# Mutating a minibinder against a DUF1882 domain-containing protein

Target, a DUF1882 domain-containing protein: MTEMELKLIKIDTSHYFEKKPGLGERVDYAGRCFYNKFQRVNAMLTSSLIQKHLKREIEIAHNLILRNDKVENIVFDYNGRNPERFYHKAQLLLREEGFMNFTAYNTKTPGHLHLYVHKGHTELGEGERLVKTLSMKLAQGLPKEWKVFPSNEWPKEFNILALPYEVFAKERGSSWAKHL

Starting minibinder: MANMTKKERLFAVHDELEELLDEAEAEGMTEEEYEARFREVLRKYEGLGMTDEEFDEFLDMYFNR

Co-folded model of the target and the binder:
Amino acid sequence: MTEMELKLIKIDTSHYFEKKPGLGERVDYAGRCFYNKFQRVNAMLTSSLIQKHLKREIEIAHNLILRNDKVENIVFDYNGRNPERFYHKAQLLLREEGFMNFTAYNTKTPGHLHLYVHKGHTELGEGERLVKTLSMKLAQGLPKEWKVFPSNEWPKEFNILALPYEVFAKERGSSWAKHL
Amino acid sequence: MANMTKKERLFAVHDELEELLDEAEAEGMTEEEYEARFREVLRKYEGLGMTDEEFDEFLDMYFNR
Repeated sequence: MTEMELKLIKIDTSHYFEKKPGLGERVDYAGRCFYNKFQRVNAMLTSSLIQKHLKREIEIAHNLILRNDKVENIVFDYNGRNPERFYHKAQLLLREEGFMNFTAYNTKTPGHLHLYVHKGHTELGEGERLVKTLSMKLAQGLPKEWKVFPSNEWPKEFNILALPYEVFAKERGSSWAKHL
Repeated sequence: MANMTKKERLFAVHDELEELLDEAEAEGMTEEEYEARFREVLRKYEGLGMTDEEFDEFLDMYFNR
């Protein structure tokens, strides 16, 4: 992710989250093994940390929920097996619904995507209602192989997502990114 | 008289796990002690009006896979 892409998603850089060795890293429960809880680090998210993340040397995350229960983006966390079909259908729906600014990013797992819809300054409740409505519509034509954010049905710390990696695909309805 | 909503239960189990993690780091708890305590918290909340699927989803969300 470039510095320009970081500005696009408008994250709060006063803190970040990191998957690091320690307690909470691994739990075995009910015959399953759970790994890699993100832990809050109350320090500036620096360009050096972002570069290490992009090189897959560390794993950094950010919270979609900003101060005063505001969000800048809504996100589809796609974890299925057909990212091209997912993006194709999702971008058609987004355009049909009047959304012109969105970017799909790769995750650390090949074939998985984070599709950011750059809604702009929005109340958490409004963002939640919007992404759930879009998700229901998308699920009419696709197997539901994604989670959506933000959500107020979960603790706020569950609205943490890994920093974007490479751009998979994007759409721009205005020249906001071209004037940097 | 079990009148907690699903949301209230999810938040309660989340808060107990966070308190456990804070305690473990502050007091130097061993991995074995932490895992045992973690499982005790999970058993306490397992089946409190949540399906196995809902609880599994909580764990997947808590760890941010």

None of these binders has been made or assayed; all structures and binding effects are computed.

## Round 1

In the binder's first helix, p.Leu10Trp replaces a leucine resting on target Trp154. Computed binding goes up, and this variant becomes the parent. The indole keeps Trp154 and also reaches target Phe158, probably covering more of this aromatic patch.

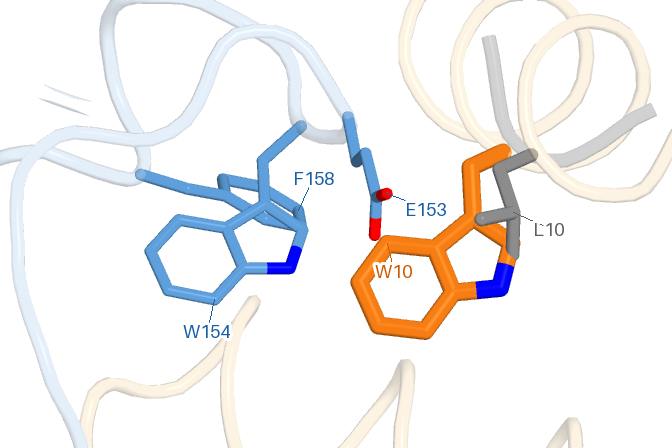
p.Leu10Trp beside target Trp154 and Phe158, with the old side chain gray, the new one orange and target residues blue. Here and below, any dashes link polar atoms that lie close in one sampled model; some don't hold up in repeat predictions, and the text doesn't count them.

## Round 2

The mutations are p.Glu25Arg, p.Asp60Tyr and p.Phe63Leu. Binder Glu25 grazes target Gln39; in helix 3, Asp60 pairs with target Arg32 and Lys147, and Phe63 lies against target Val27, Phe34 and Lys37. Predicted affinity falls sharply, and the parent stays. No reliable complex emerges. Removing both salt bridges and an aromatic ring could explain this, but the effects are inseparable.

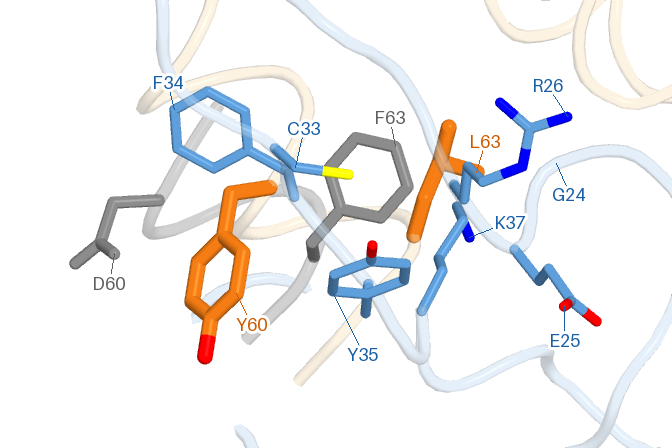
p.Phe63Leu and p.Asp60Tyr, overlaid on the parent's pose, near target Phe34, Tyr35 and Lys37.

## Round 3

Helix 3 receives p.Asp52Glu and p.Tyr62Leu. Asp52 hydrogen-bonds to target Tyr29, while Tyr62 contacts target Lys37 and Phe158. The pair is strongly disfavored by the calculation and is dropped. With the binding mode uncertain, neither mutation can be singled out.

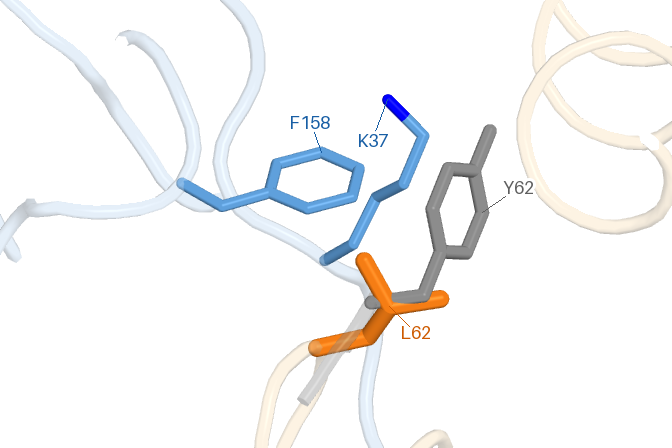
p.Tyr62Leu with target Lys37 and Phe158.

## Round 4

Alone, p.Asp52Pro removes the carboxylate that bonds to target Tyr29. The variant is predicted to bind much worse and is discarded. It has no dependable placement; the lost hydrogen bond or proline's backbone constraint may matter in this parent.

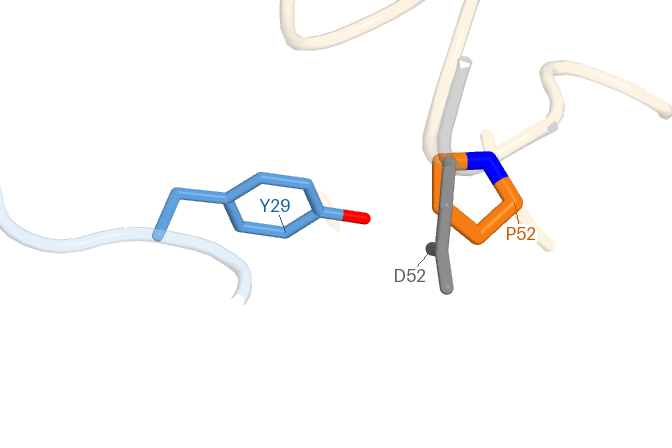
p.Asp52Pro, overlaid on the parent's pose, beside target Tyr29.

## Round 5

Here p.Phe11His changes a helix 1 ring lying on target Trp154 and Pro155, and p.Phe63Trp enlarges the one against target Val27, Phe34 and Lys37. Computed binding goes down, so the parent stands. Both new rings keep those partners, and Trp63 adds target Tyr35 and Asn36. However, binder Asp52 and Phe55 lose target Tyr29, and Asp60 loses its bridge to target Arg32, which may outweigh the gain.

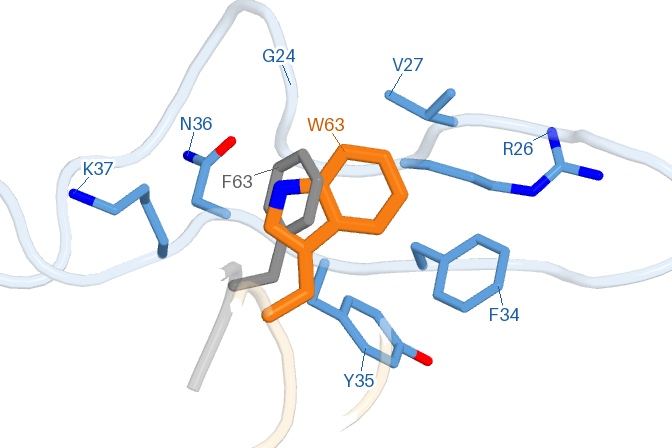
p.Phe63Trp among target Val27, Phe34, Tyr35, Asn36 and Lys37.

## Round 6

This round combines p.Tyr34Gln, p.Asp56Glu and p.Arg65Lys. Tyr34, in helix 2, covers target Leu23 and Gly24; Asp56 forms a salt bridge with target Arg32; terminal Arg65 skims target Lys19 and Asp77. Predicted affinity falls steeply, and none is kept. The complex cannot be modelled with confidence. Losing the tyrosine ring is the most drastic chemical change, though its role is not isolated.

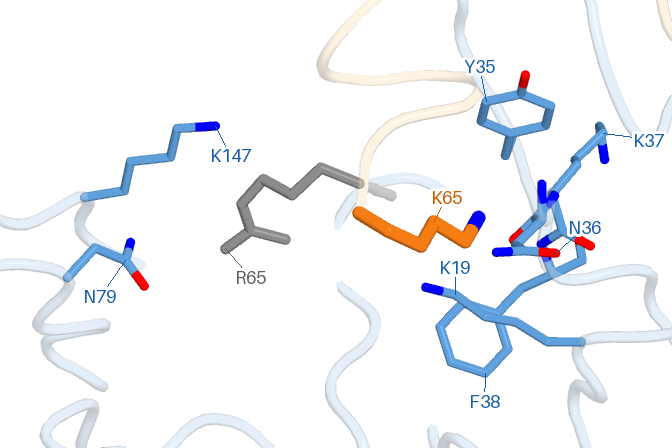
p.Arg65Lys, overlaid on the parent's pose, near target Lys19, Asn36 and Lys37.

## Round 7

Now p.Phe11His and p.Asp52Pro return with p.Tyr62Arg. The old residues touch target Trp154 and Pro155, Tyr29, and Lys37 and Phe158, respectively. The combination is favored by the calculation and becomes the parent. His11 preserves the ring contacts, Pro52 only brushes Tyr29, and Arg62 holds both partners despite sharing Lys37's charge. Binder Trp10 gains target Pro155. The contacts do not explain why proline is now tolerated; its effect apparently depends on the accompanying mutations.

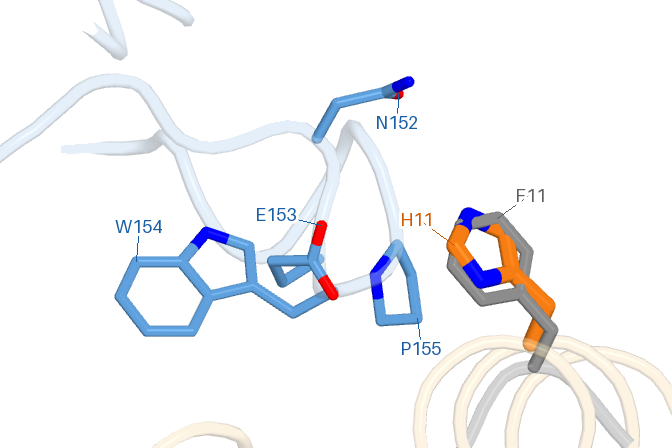
p.Phe11His beside target Trp154 and Pro155.

## Round 8

With p.Met29Phe and p.Glu31Phe, aromatic rings replace a loop methionine that grazes target Leu23 and a helix 2 glutamate that rests on it. Computed binding is essentially unchanged, and the parent is retained. Both rings merely skim Leu23, with Phe31 also brushing target Arg26, so they probably bury little surface.

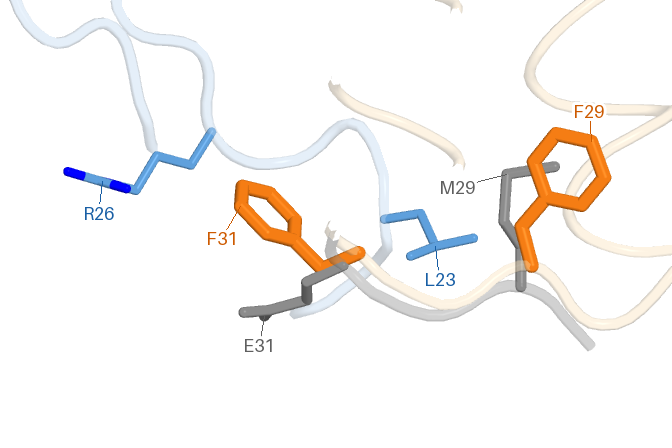
p.Glu31Phe and p.Met29Phe near target Leu23 and Arg26.

## Round 9

The mutation p.Phe63Val shrinks a side chain that, in this parent, touches target Glu25, Val27, Phe34, Tyr35 and Lys37. The calculation strongly disfavors it, leaving the parent in place. Valine keeps only Tyr35, and binder Asp60 loses its bridge to target Arg32. It seems too short to fill this site.

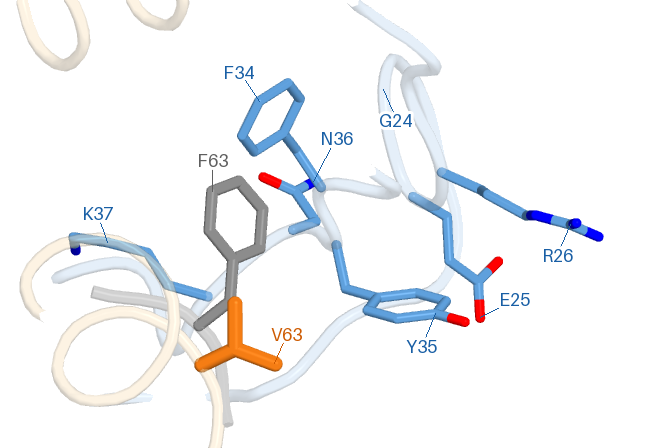
p.Phe63Val with target Glu25, Phe34, Tyr35 and Lys37.

## Round 10

In p.Arg62Phe, a neutral ring replaces the arginine lying against target Lys37 and Phe158. Predicted affinity falls, and arginine stays. Phenylalanine keeps both partners and removes the like-charge pairing, so the contacts offer no clear reason for the decline.

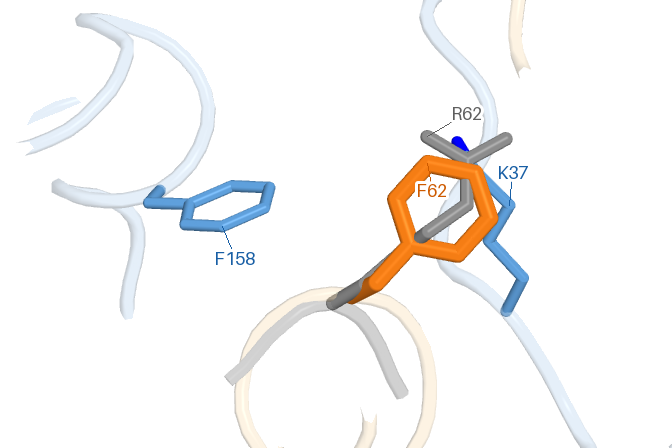
p.Arg62Phe with target Lys37 and Phe158.

## Round 11

Next, p.Phe63Ile puts a branched aliphatic group in place of the ring spanning target Glu25, Val27, Phe34, Tyr35 and Lys37. Computed binding goes down heavily, and the mutation is set aside. Isoleucine reaches only Tyr35 and Lys37, while binder Phe55 and Leu59 lose target Tyr29 and the Asp60 salt bridge breaks. Hydrophobicity alone seems insufficient; a broad ring probably helps seat helix 3.

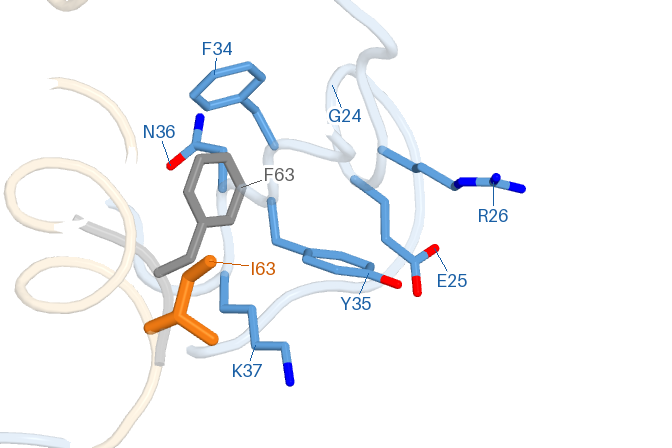
p.Phe63Ile with target Glu25, Phe34, Tyr35 and Lys37.

## Round 12

In helix 1, p.Lys7Met removes the charge from a side chain touching target Asn152 and Glu153. This variant is predicted to bind worse and is not kept. Methionine retains only Glu153. Lysine's positive charge may suit that acidic neighbor, although no salt bridge is modelled.

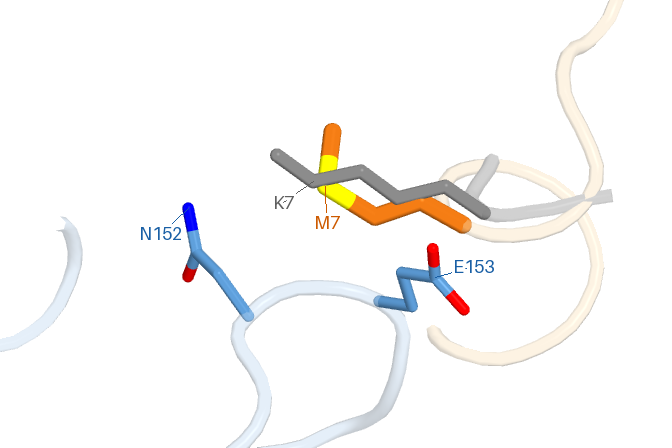
p.Lys7Met beside target Asn152 and Glu153.

## Round 13

The mutation p.Asp22Gln neutralizes a helix 1 residue with no persistent target contact. Predicted affinity holds about level, so the parent remains. Glutamine finds no partner either, as expected outside the interface.

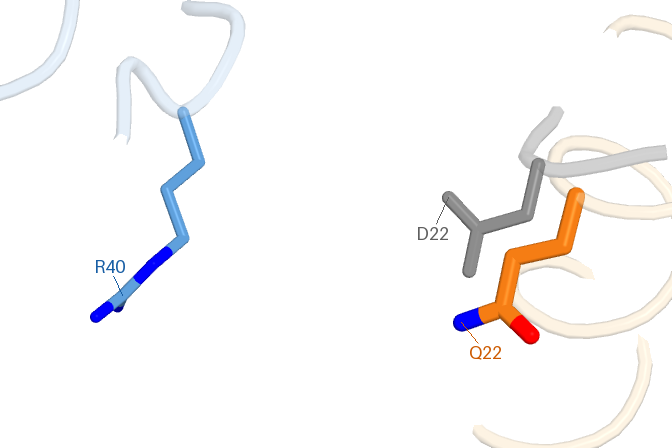
p.Asp22Gln with target Arg40.

## Round 14

In helix 2, p.Glu46Met replaces a glutamate that now only grazes target Tyr29. The calculation is indifferent, and Glu46 stays. Methionine makes similarly slight contact, suggesting that this position contributes little here.

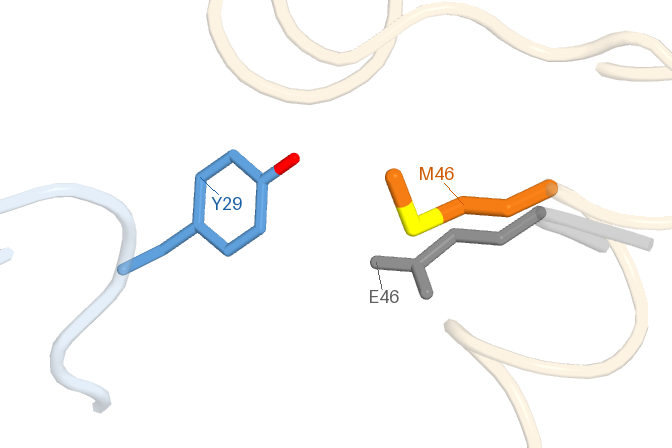
p.Glu46Met near target Tyr29.

## Round 15

Helix 3 takes p.Pro52Leu and p.Phe58Met. Pro52 skims target Tyr29, and Phe58 sits against target Phe158. The pair is predicted to bind far worse and is abandoned. No trustworthy arrangement is found. Loss of the aromatic pairing is plausible, but a backbone effect at position 52 cannot be excluded.

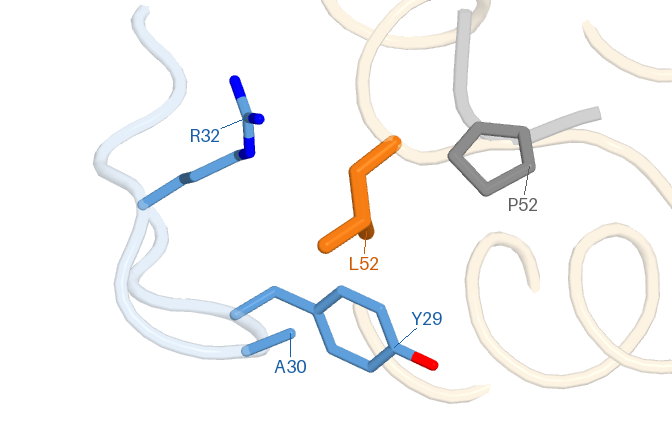
p.Pro52Leu near target Tyr29, Ala30 and Arg32.

## Round 16

Here p.Glu35Asn accompanies p.Phe63Trp. Binder Glu35, in helix 2, has no lasting target contact, whereas Phe63 spans target Glu25, Val27, Phe34, Tyr35 and Lys37. Predicted affinity rises, making this the parent. Trp63 preserves most of the packing and hydrogen-bonds to the backbone of target Glu25, which phenylalanine's ring cannot do. Asn35 lightly touches target Arg26 and Val27. The new bond is an attractive explanation, but tryptophan is not isolated here, and it formed no such bond in round 5.

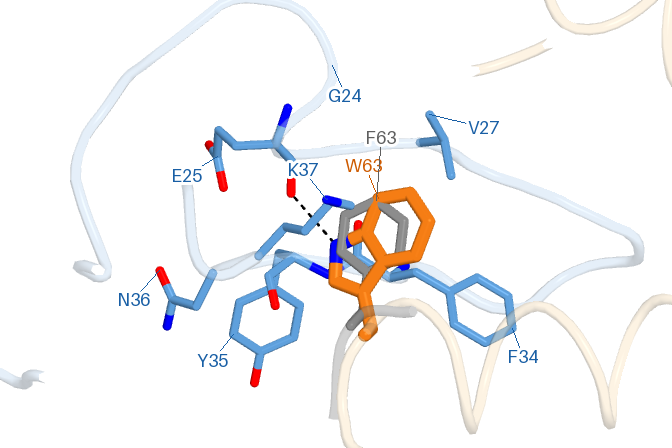
p.Phe63Trp among target Glu25, Val27, Phe34, Tyr35 and Lys37.

## Round 17

The mutations are p.Leu21Trp, p.Phe55Ile and p.Asn64Glu. Binder Leu21 touches target Leu23, Phe55 rests on target Tyr29, and Asn64 has no stable partner. Computed binding goes down substantially, and the parent is kept. Trp21 adds target Gln39, Ile55 retains Tyr29 and Glu64 stays free. Yet binder Trp63 loses its hydrogen bond and Leu59 leaves Tyr29, suggesting that helix 3 sits less well.

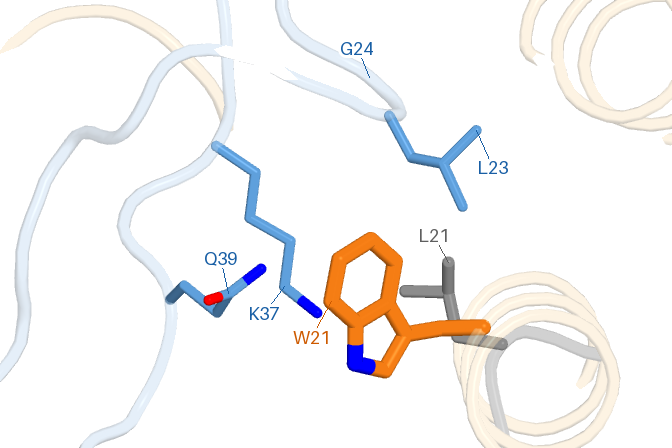
p.Leu21Trp near target Leu23 and Gln39.

## Round 18

The mutation p.His11Leu removes the ring lying on target Trp154 and Pro155. It is heavily disfavored by the calculation, so histidine stays. Leucine keeps only Pro155, the binder shifts, and its His14 loses Pro155. Since both phenylalanine and histidine reach Trp154, a flat ring probably matters here.

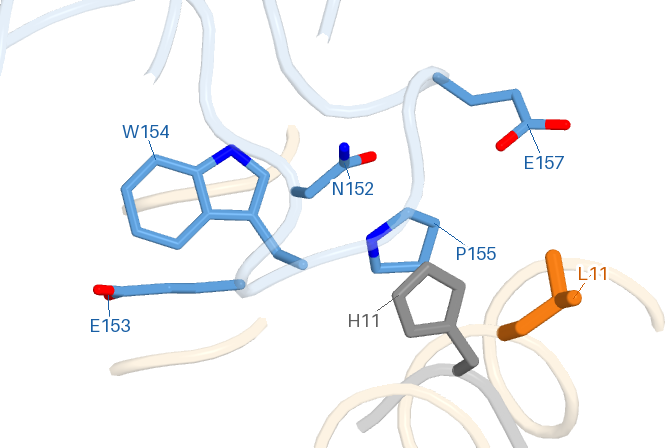
p.His11Leu beside target Trp154 and Pro155.

## What the predictions favor

The best design comes from round 16 and carries p.Leu10Trp, p.Phe11His, p.Glu35Asn, p.Asp52Pro, p.Tyr62Arg and p.Phe63Trp. It is predicted to bind far better than the starting minibinder, with a confidently modelled interface.

Final sequence: MANMTKKERWHAVHDELEELLDEAEAEGMTEEEYNARFREVLRKYEGLGMTPEEFDEFLDMRWNR

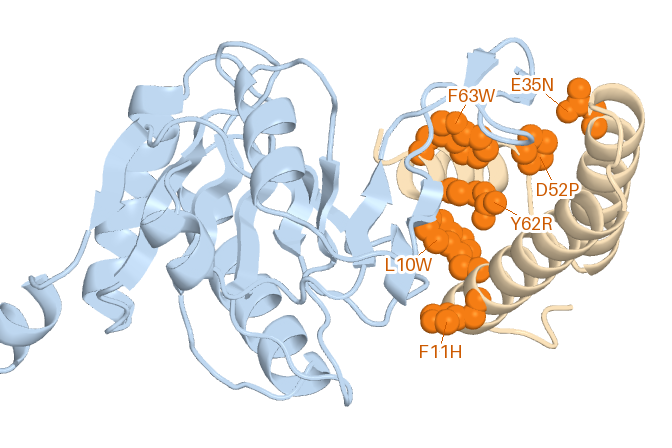
The final complex, with the target pale blue, the binder pale orange and side chains differing from the start as orange spheres.

The predictions favor rings over the target's Trp154, Pro155 and Phe158: tryptophan at binder position 10 and histidine at 11, supported by His14, Phe58 and Met61. Binder position 63 needs a large aromatic against target Val27, Phe34, Tyr35 and Lys37, with tryptophan able to bond to the Glu25 backbone in the right context.

Around these sites, binder Leu21 and Tyr34 cover target Leu23, while Leu42, Phe55 and Leu59 pack against target Tyr29. Binder Asp56 and Asp60 complement target Arg32, although neither is mutated alone. Lysine is preferred to methionine at binder position 7, and arginine to phenylalanine at 62.

The calculations argue against aliphatic replacements at binder positions 11 and 63, and show no gain from the changes tried at peripheral positions 22, 29, 31 and 46. They also warn against installing Pro52 on its own, since it is favored only in combination.